# Shaping a minibinder against a viral short tail fiber protein

The target is a viral short tail fiber protein, or possibly one domain of it: MNLQLLEQWHLLSTSERRAKLVEIELACKSVESEAGVAIEPKVYTADGVYAREIFIPKGTALVGEIHLKAQINVVSKGKIRVATEEGVREISAPCTFVSPAGTKRAGYVLEDTVWTTFLPTDKVSDEEVYKEFIAPDYETLDKQLENKECHSLQQQS

The starting design is a 76-residue minibinder: MLEFLVIFEYLIFYAKAARRSDDDDDDEAAEAFFSGAAFSPEDRRAFEELLRENYGMTFEEFQEEAKKPKGVAVIR

Predicted structure:
């Protein structure tokens, strides 16, 4: 057994990790009709907060879309291993953590897992929340991050 | 860790093989999804080389690991 395989993700550059995550998403989408796991979210809203809770059964290989903004995450049940451009992490419930803007995850569910994300918004419509928090690709994400920096500098001057 | 990465490598290869198939009756392949049956001989050899070079693994060893996954999901 090649021990170097345990470090394979850690050897990739940020650019290579992003490319791999996109490639994984395209692959997962292409096989959803054959091997898809139904995910039925529960949505909760309060003043200024939108929460989306999912149940993911053990043995699911998953990939997430690109998040435009930082989010609070709670894994209240289970165990899951995830890879992002920042690295590989194993998450065991109970766990509360923040994921930064630009997060995209590939993961493997080791035990039946309940994962809830919390988003700062007054929107209650899934469609509106999706448009506010999901980028279609890294080009769009990076452009928004560059525009944010540019507006910040202009305001200072 | 090993299960995690090799499963996604297989999905990438499978997606390439599926794009080349025009057969509408792929439902039977779902029972043997991780079998590699959809692979051309060239893709099978390339995947086997990837397993050996990057994971120190034979295709038979991969198939034992592949018995663990139950499906895929694209989520937010």

The binder lays its first helix across the target, with F4 against target V82, A83, G107 and Y108, and F8 in a neighboring nonpolar patch. Binder residues 71 to 75 form a strand whose backbone hydrogen-bonds to target A61, V63 and E65, and also to target A35 and V37. All structures here are computed, and every outcome is calculated from their interfaces rather than measured.

## Round 1: M1L, I12L and Y55R

Binder M1 grazes target R81, I12 in the first helix rests on target E23, and Y55 in the third has no lasting target contact. With all three mutated, the design ranks lower, and the start remains the running best. L12 adds contact with target I24, and R55 hydrogen-bonds to the backbone of target L6, but binder Y14 and F33 lose packing against target E34 and A35. Those losses may outweigh the gains.

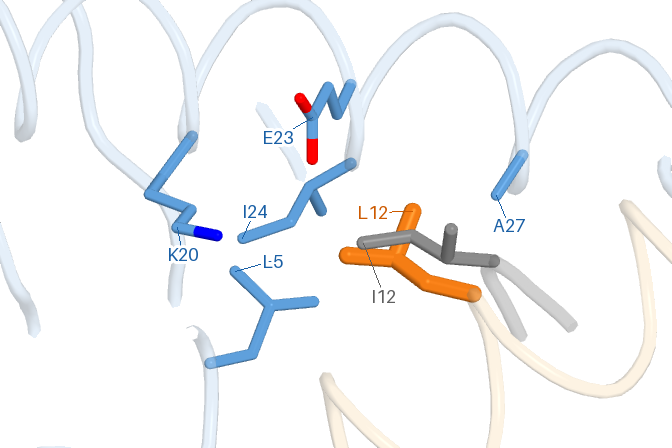
I12L near target K20, E23 and I24, with the old side chain gray, the new one orange and target residues blue. Dashes in these pictures mark polar contacts in a single prediction; the description keeps to bonds found in a majority of the models.

## Round 2: F8D, A30R and R76L

Binder F8 sits among target I24, A61, L62, A106 and G107. A30, in the second helix, brushes target E34, while terminal R76 lies against target R52 and Y130 and hydrogen-bonds to target H67 and D126. The calculation strongly disfavors the mutations and yields no reliable binding arrangement. Burying a charge at position 8 is a plausible cause, though the effects cannot be separated.

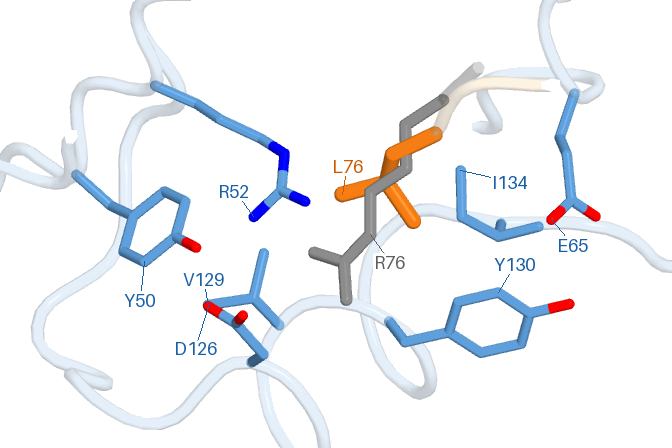
R76L with target residues including R52, D126 and Y130.

## Round 3: E65L

Binder E65, in the fourth helix, makes no persistent contact with the target. Leucine here is predicted to stabilize the complex and enters the running best. It finds no partner either, but binder L5, I12 and F33 gain contacts with target W9, I24 and E34, respectively. The benefit is probably indirect, perhaps through how the helices settle.

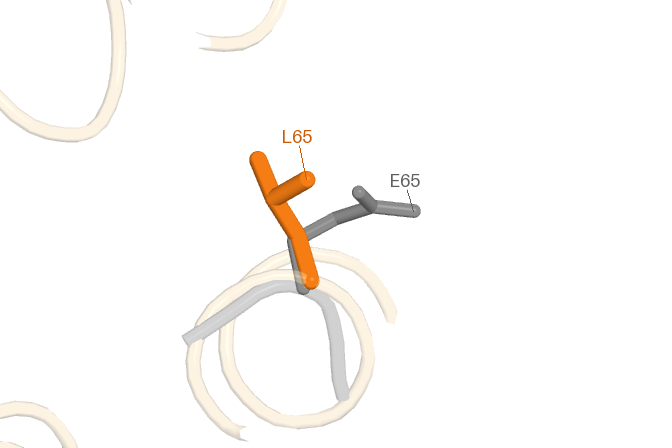
Binder mutation E65L, with no target residue near enough to draw.

## Round 4: L2S, V72F and A73S

Binder L2 touches target L6 and V88. In the strand, V72 meets target V31 and A35, and A73 meets target I39. The modelled interaction gets weaker, and the mutations are dropped. The strand keeps its backbone bonds, F72 reaches target C28 and A61, and S73 hydrogen-bonds to the backbone of target V37. Both serines, however, give up nonpolar contacts, which may contribute to the loss.

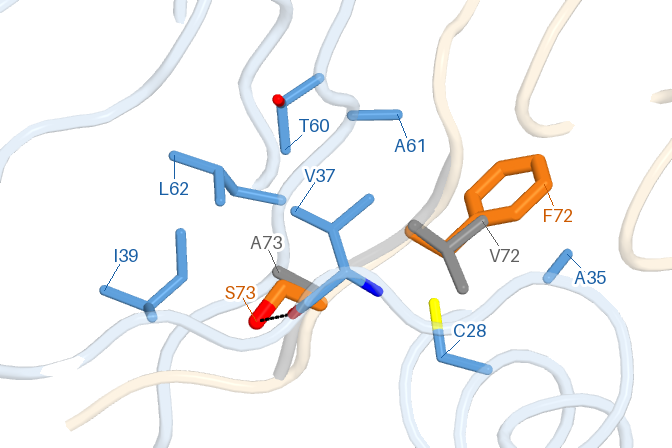
V72F and A73S among target C28, A35, V37, I39 and A61.

## Round 5: F4D

In the running best, binder F4 lies against target R81, A83, V88 and Y108. Aspartate is disfavored by the calculation. It forms a salt bridge with target R81 and still touches target Y108, but leaves the other two. The ion pair apparently cannot repay the nonpolar surface lost with the ring.

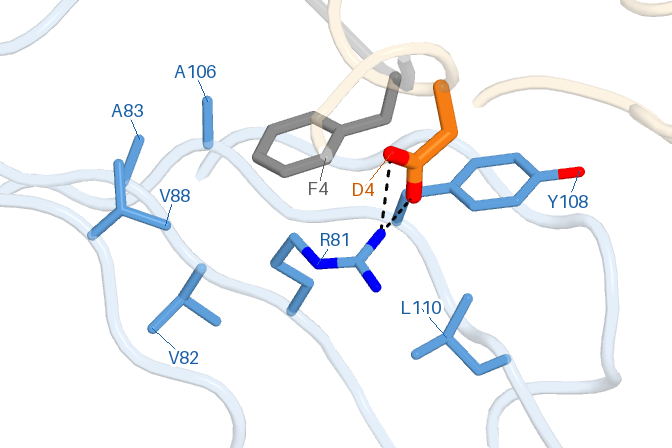
F4D beside target R81, A83, V88 and Y108.

## Round 6: F8L

The ring of binder F8 spans target I24, A61, L62, A106 and G107. With leucine, the modelled interaction gets much weaker. Only the contact with target I24 survives at this position, suggesting that hydrophobicity is insufficient without the reach and flat shape of phenylalanine.

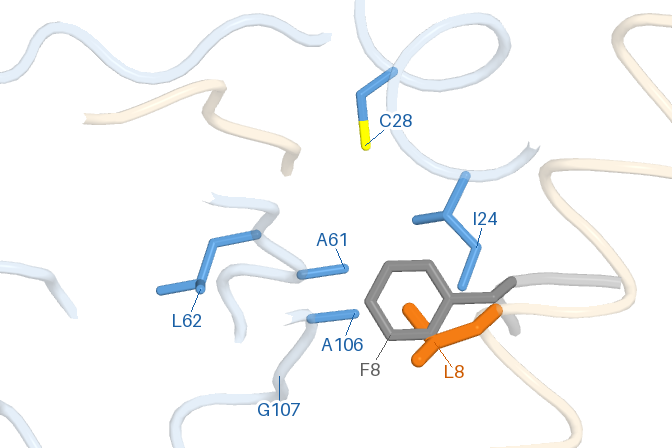
F8L amid target I24, C28, A61, L62, A106 and G107.

## Round 7: F4H

Histidine replaces binder F4, the neighbor of target R81, A83, V88 and Y108. The variant ranks lower, so phenylalanine stays. The smaller, more polar ring holds only target Y108. As with aspartate, poorer coverage of a largely nonpolar surface is the likely cost.

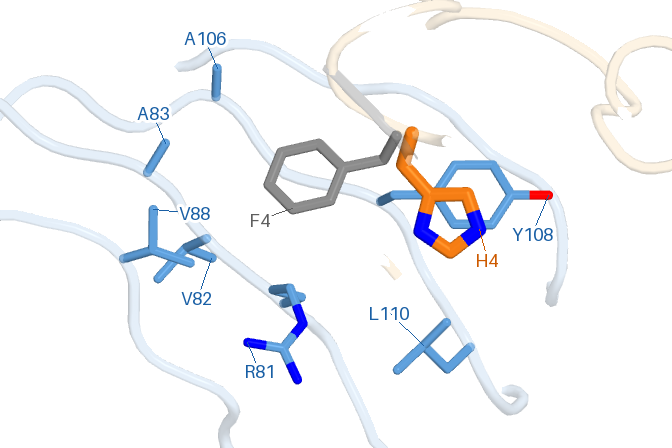
F4H beside target R81, A83, V88 and Y108.

## Round 8: N54Y

Binder N54, in the third helix, hydrogen-bonds through its backbone to target Q8. Tyrosine leaves the ranking essentially unchanged and is not adopted. The bond persists, presumably because it does not depend on the binder's side chain.

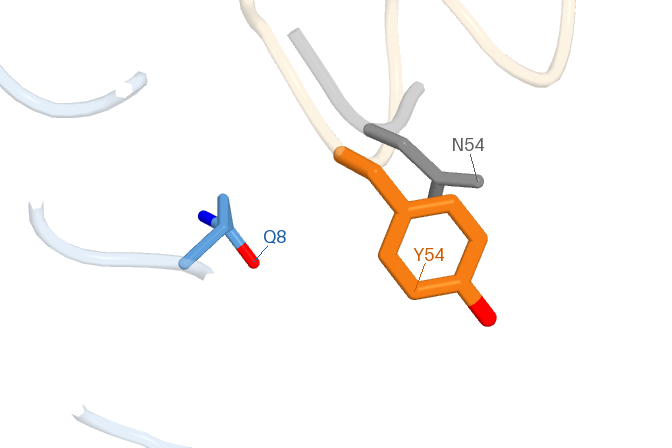
N54Y next to target Q8.

## Round 9: E9D, F33V and P69I

Binder E9 forms a salt bridge with target K20, F33 in the second helix covers target V31, E34 and A35, and loop residue P69 leans on target Y108. The combination is favored by the calculation and joins E65L in the running best. Yet D9 loses the salt bridge, and V33 and I69 only skim the target. Binder F4 and F8 gain target V82 and C28, respectively, so the first helix may seat better, but no single mutation can be credited.

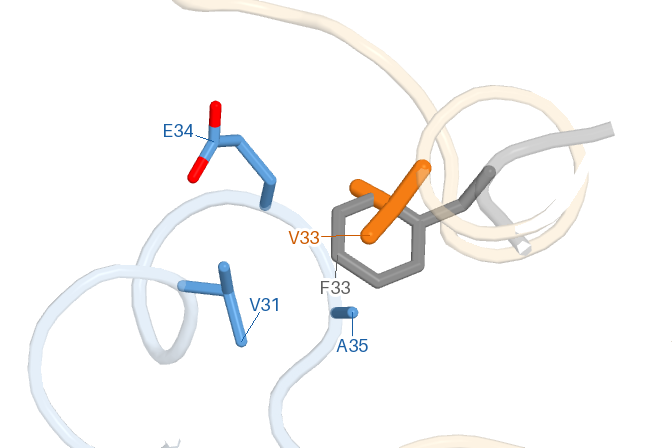
F33V facing target V31, E34 and A35.

## Round 10: F8L

Binder F8 now touches target C28 as well as I24, A61, L62, A106 and G107. Leucine in this background is predicted to destabilize the complex greatly. It reaches only target I24 and A106, again suggesting that the site needs the full aromatic ring.

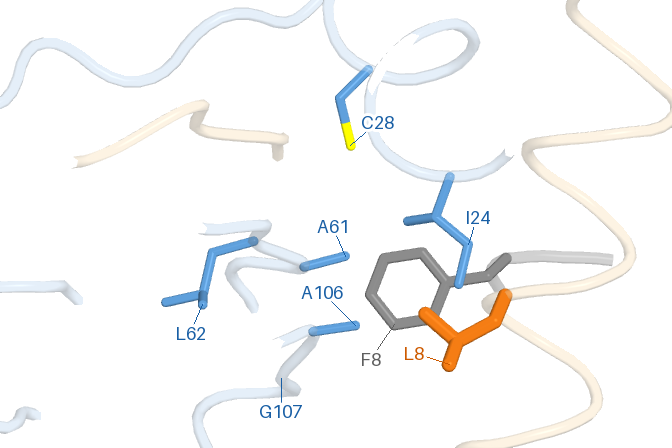
F8L surrounded by target I24, C28, A61, L62, A106 and G107.

## Round 11: I12F, L50N and Y55F

Binder I12 rests against target K20 and E23, whereas L50 and Y55 in the third helix have no regular target partner. This variant ranks far lower. F12 keeps only target E23, and F55 grazes target E7. These modest changes hardly explain so large a drop; polar N50 might disturb the binder's own packing.

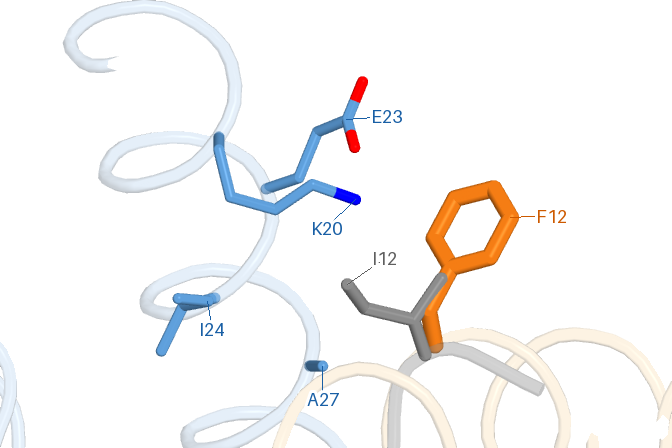
I12F near target K20, E23, I24 and A27.

## Round 12: V74I

From the binder's strand, V74 contacts target C28, K29, E32 and V63. The modelled interaction is about as strong with isoleucine, and valine is retained. I74 keeps target C28 and K29, so the other side-chain contacts seem dispensable.

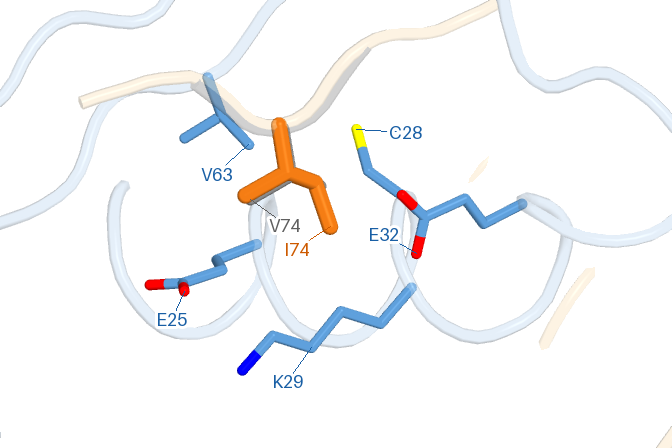
V74I among target C28, K29, E32 and V63.

## Round 13: Y10F

Binder Y10 belongs to the first helix but does not consistently touch the target. Removing its hydroxyl makes little difference to the calculation, and the running best stands. F10 also lacks a partner, which probably explains the tolerance. A hydrogen bond regained between binder Y14 and target E34 brings no evident benefit.

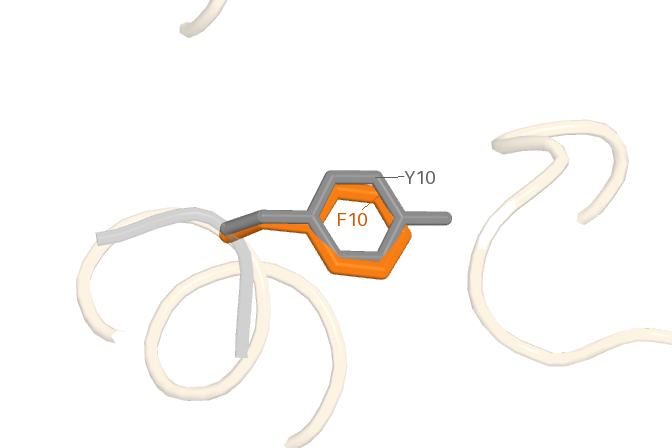
Y10F, with no target residue within drawing distance.

## Round 14: M1E, E28R and I75L

Binder M1 lies on target V88, R89 and E90, loop residue E28 sits near the like charge of target E34, and strand residue I75 touches target L62. The variant ranks about level and is set aside. R28 removes the like-charge pairing, L75 adds target I39 while keeping its backbone bonds, and E1 trades packing for a backbone hydrogen bond to target R81. The effects may cancel, or each may be small.

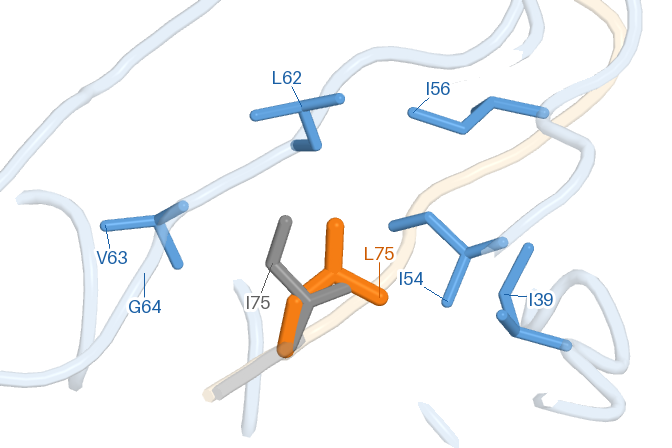
I75L with target residues including I39, I54 and L62.

## Round 15: F8Y, I12Q and Y55H

Binder F8 fills its nonpolar site, I12 contacts target K20 and E23, and Y55 has no stable target contact. The modelled interaction becomes far weaker. Y8 lies against target E23, I24 and A27, Q12 disengages, and H55 only brushes target Q4 and L5. The added hydroxyl may drive the ring from its site, although the accompanying mutations could share responsibility.

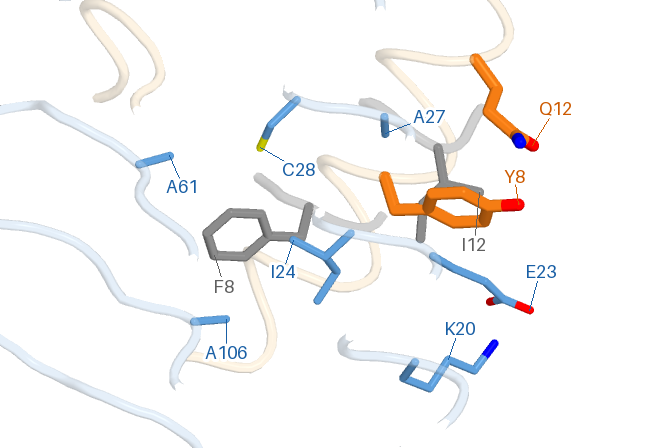
F8Y and I12Q near target K20, E23, I24, A27 and A61.

## Round 16: V74T

Threonine puts a hydroxyl in place of a methyl on binder V74, which touches target C28, K29, E32 and V63. Predicted stability is about the same, and valine stays. T74 hydrogen-bonds to target E32 through both side chain and backbone, perhaps offsetting the lost packing.

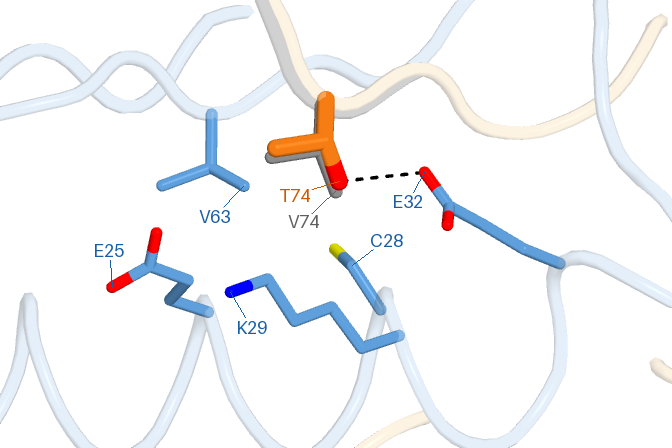
V74T among target C28, K29, E32 and V63.

## Round 17: I69N, G71W and V72F

Binder I69 skims target G59 and Y108, G71 pairs with the backbone of target A61, and V72 touches target V31 and A35. The calculation disfavors the set, and it is discarded. N69 hydrogen-bonds to target G59 and Y108, W71 covers target V37, P57 and T60, and F72 adds target A61. Meanwhile, binder I7 and A30 lose target Y108 and A35, so a bulkier strand may displace the helices.

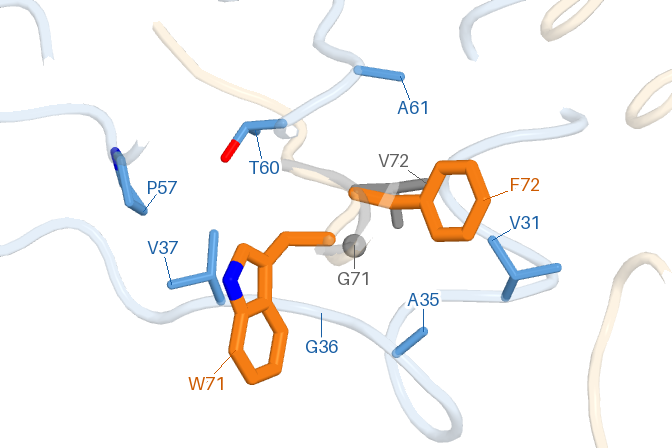
G71W and V72F near target V31, A35, V37, P57, T60 and A61.

## The resulting design

The best design carries E9D, F33V, E65L and P69I: MLEFLVIFDYLIFYAKAARRSDDDDDDEAAEAVFSGAAFSPEDRRAFEELLRENYGMTFEEFQELAKKIKGVAVIR

It ranks far higher than the start, and its interface is predicted with confidence.

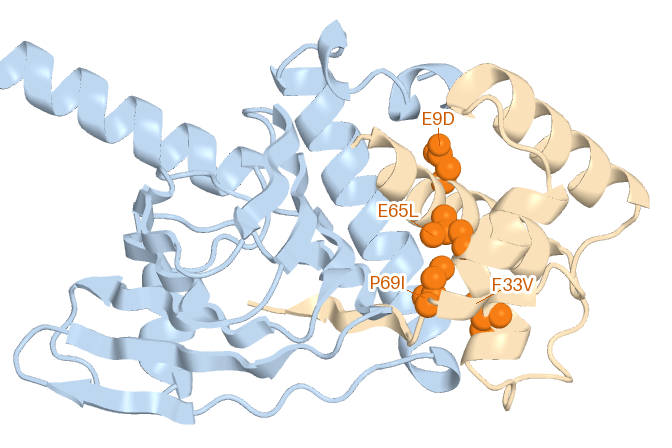
The whole complex, with the target pale blue, the binder pale orange and side chains that differ from the start as orange spheres.

## What this target wants from a binder

The predictions favor a helix anchored by two phenylalanines. Binder F8, lodged among target I24, C28, A61, L62, A106 and G107, appears the more demanding, since even leucine is strongly disfavored. Binder position 4 prefers a broad nonpolar ring against target R81, V88 and Y108 to either aspartate or histidine. Isoleucine suits position 12, although its alternatives appear only alongside other mutations.

The favored designs also pair binder residues 70 to 75 with the target's backbone. Position 74 accepts valine, isoleucine or threonine. Compact residues look safer at 71 and 72, where aromatic replacements occur only in combinations that rank lower.

Predicted gains come from mutations outside the two anchors and the strand. The calculations argue against shrinking the anchors or making them polar, and against assuming that an extra hydrogen bond or salt bridge improves a design.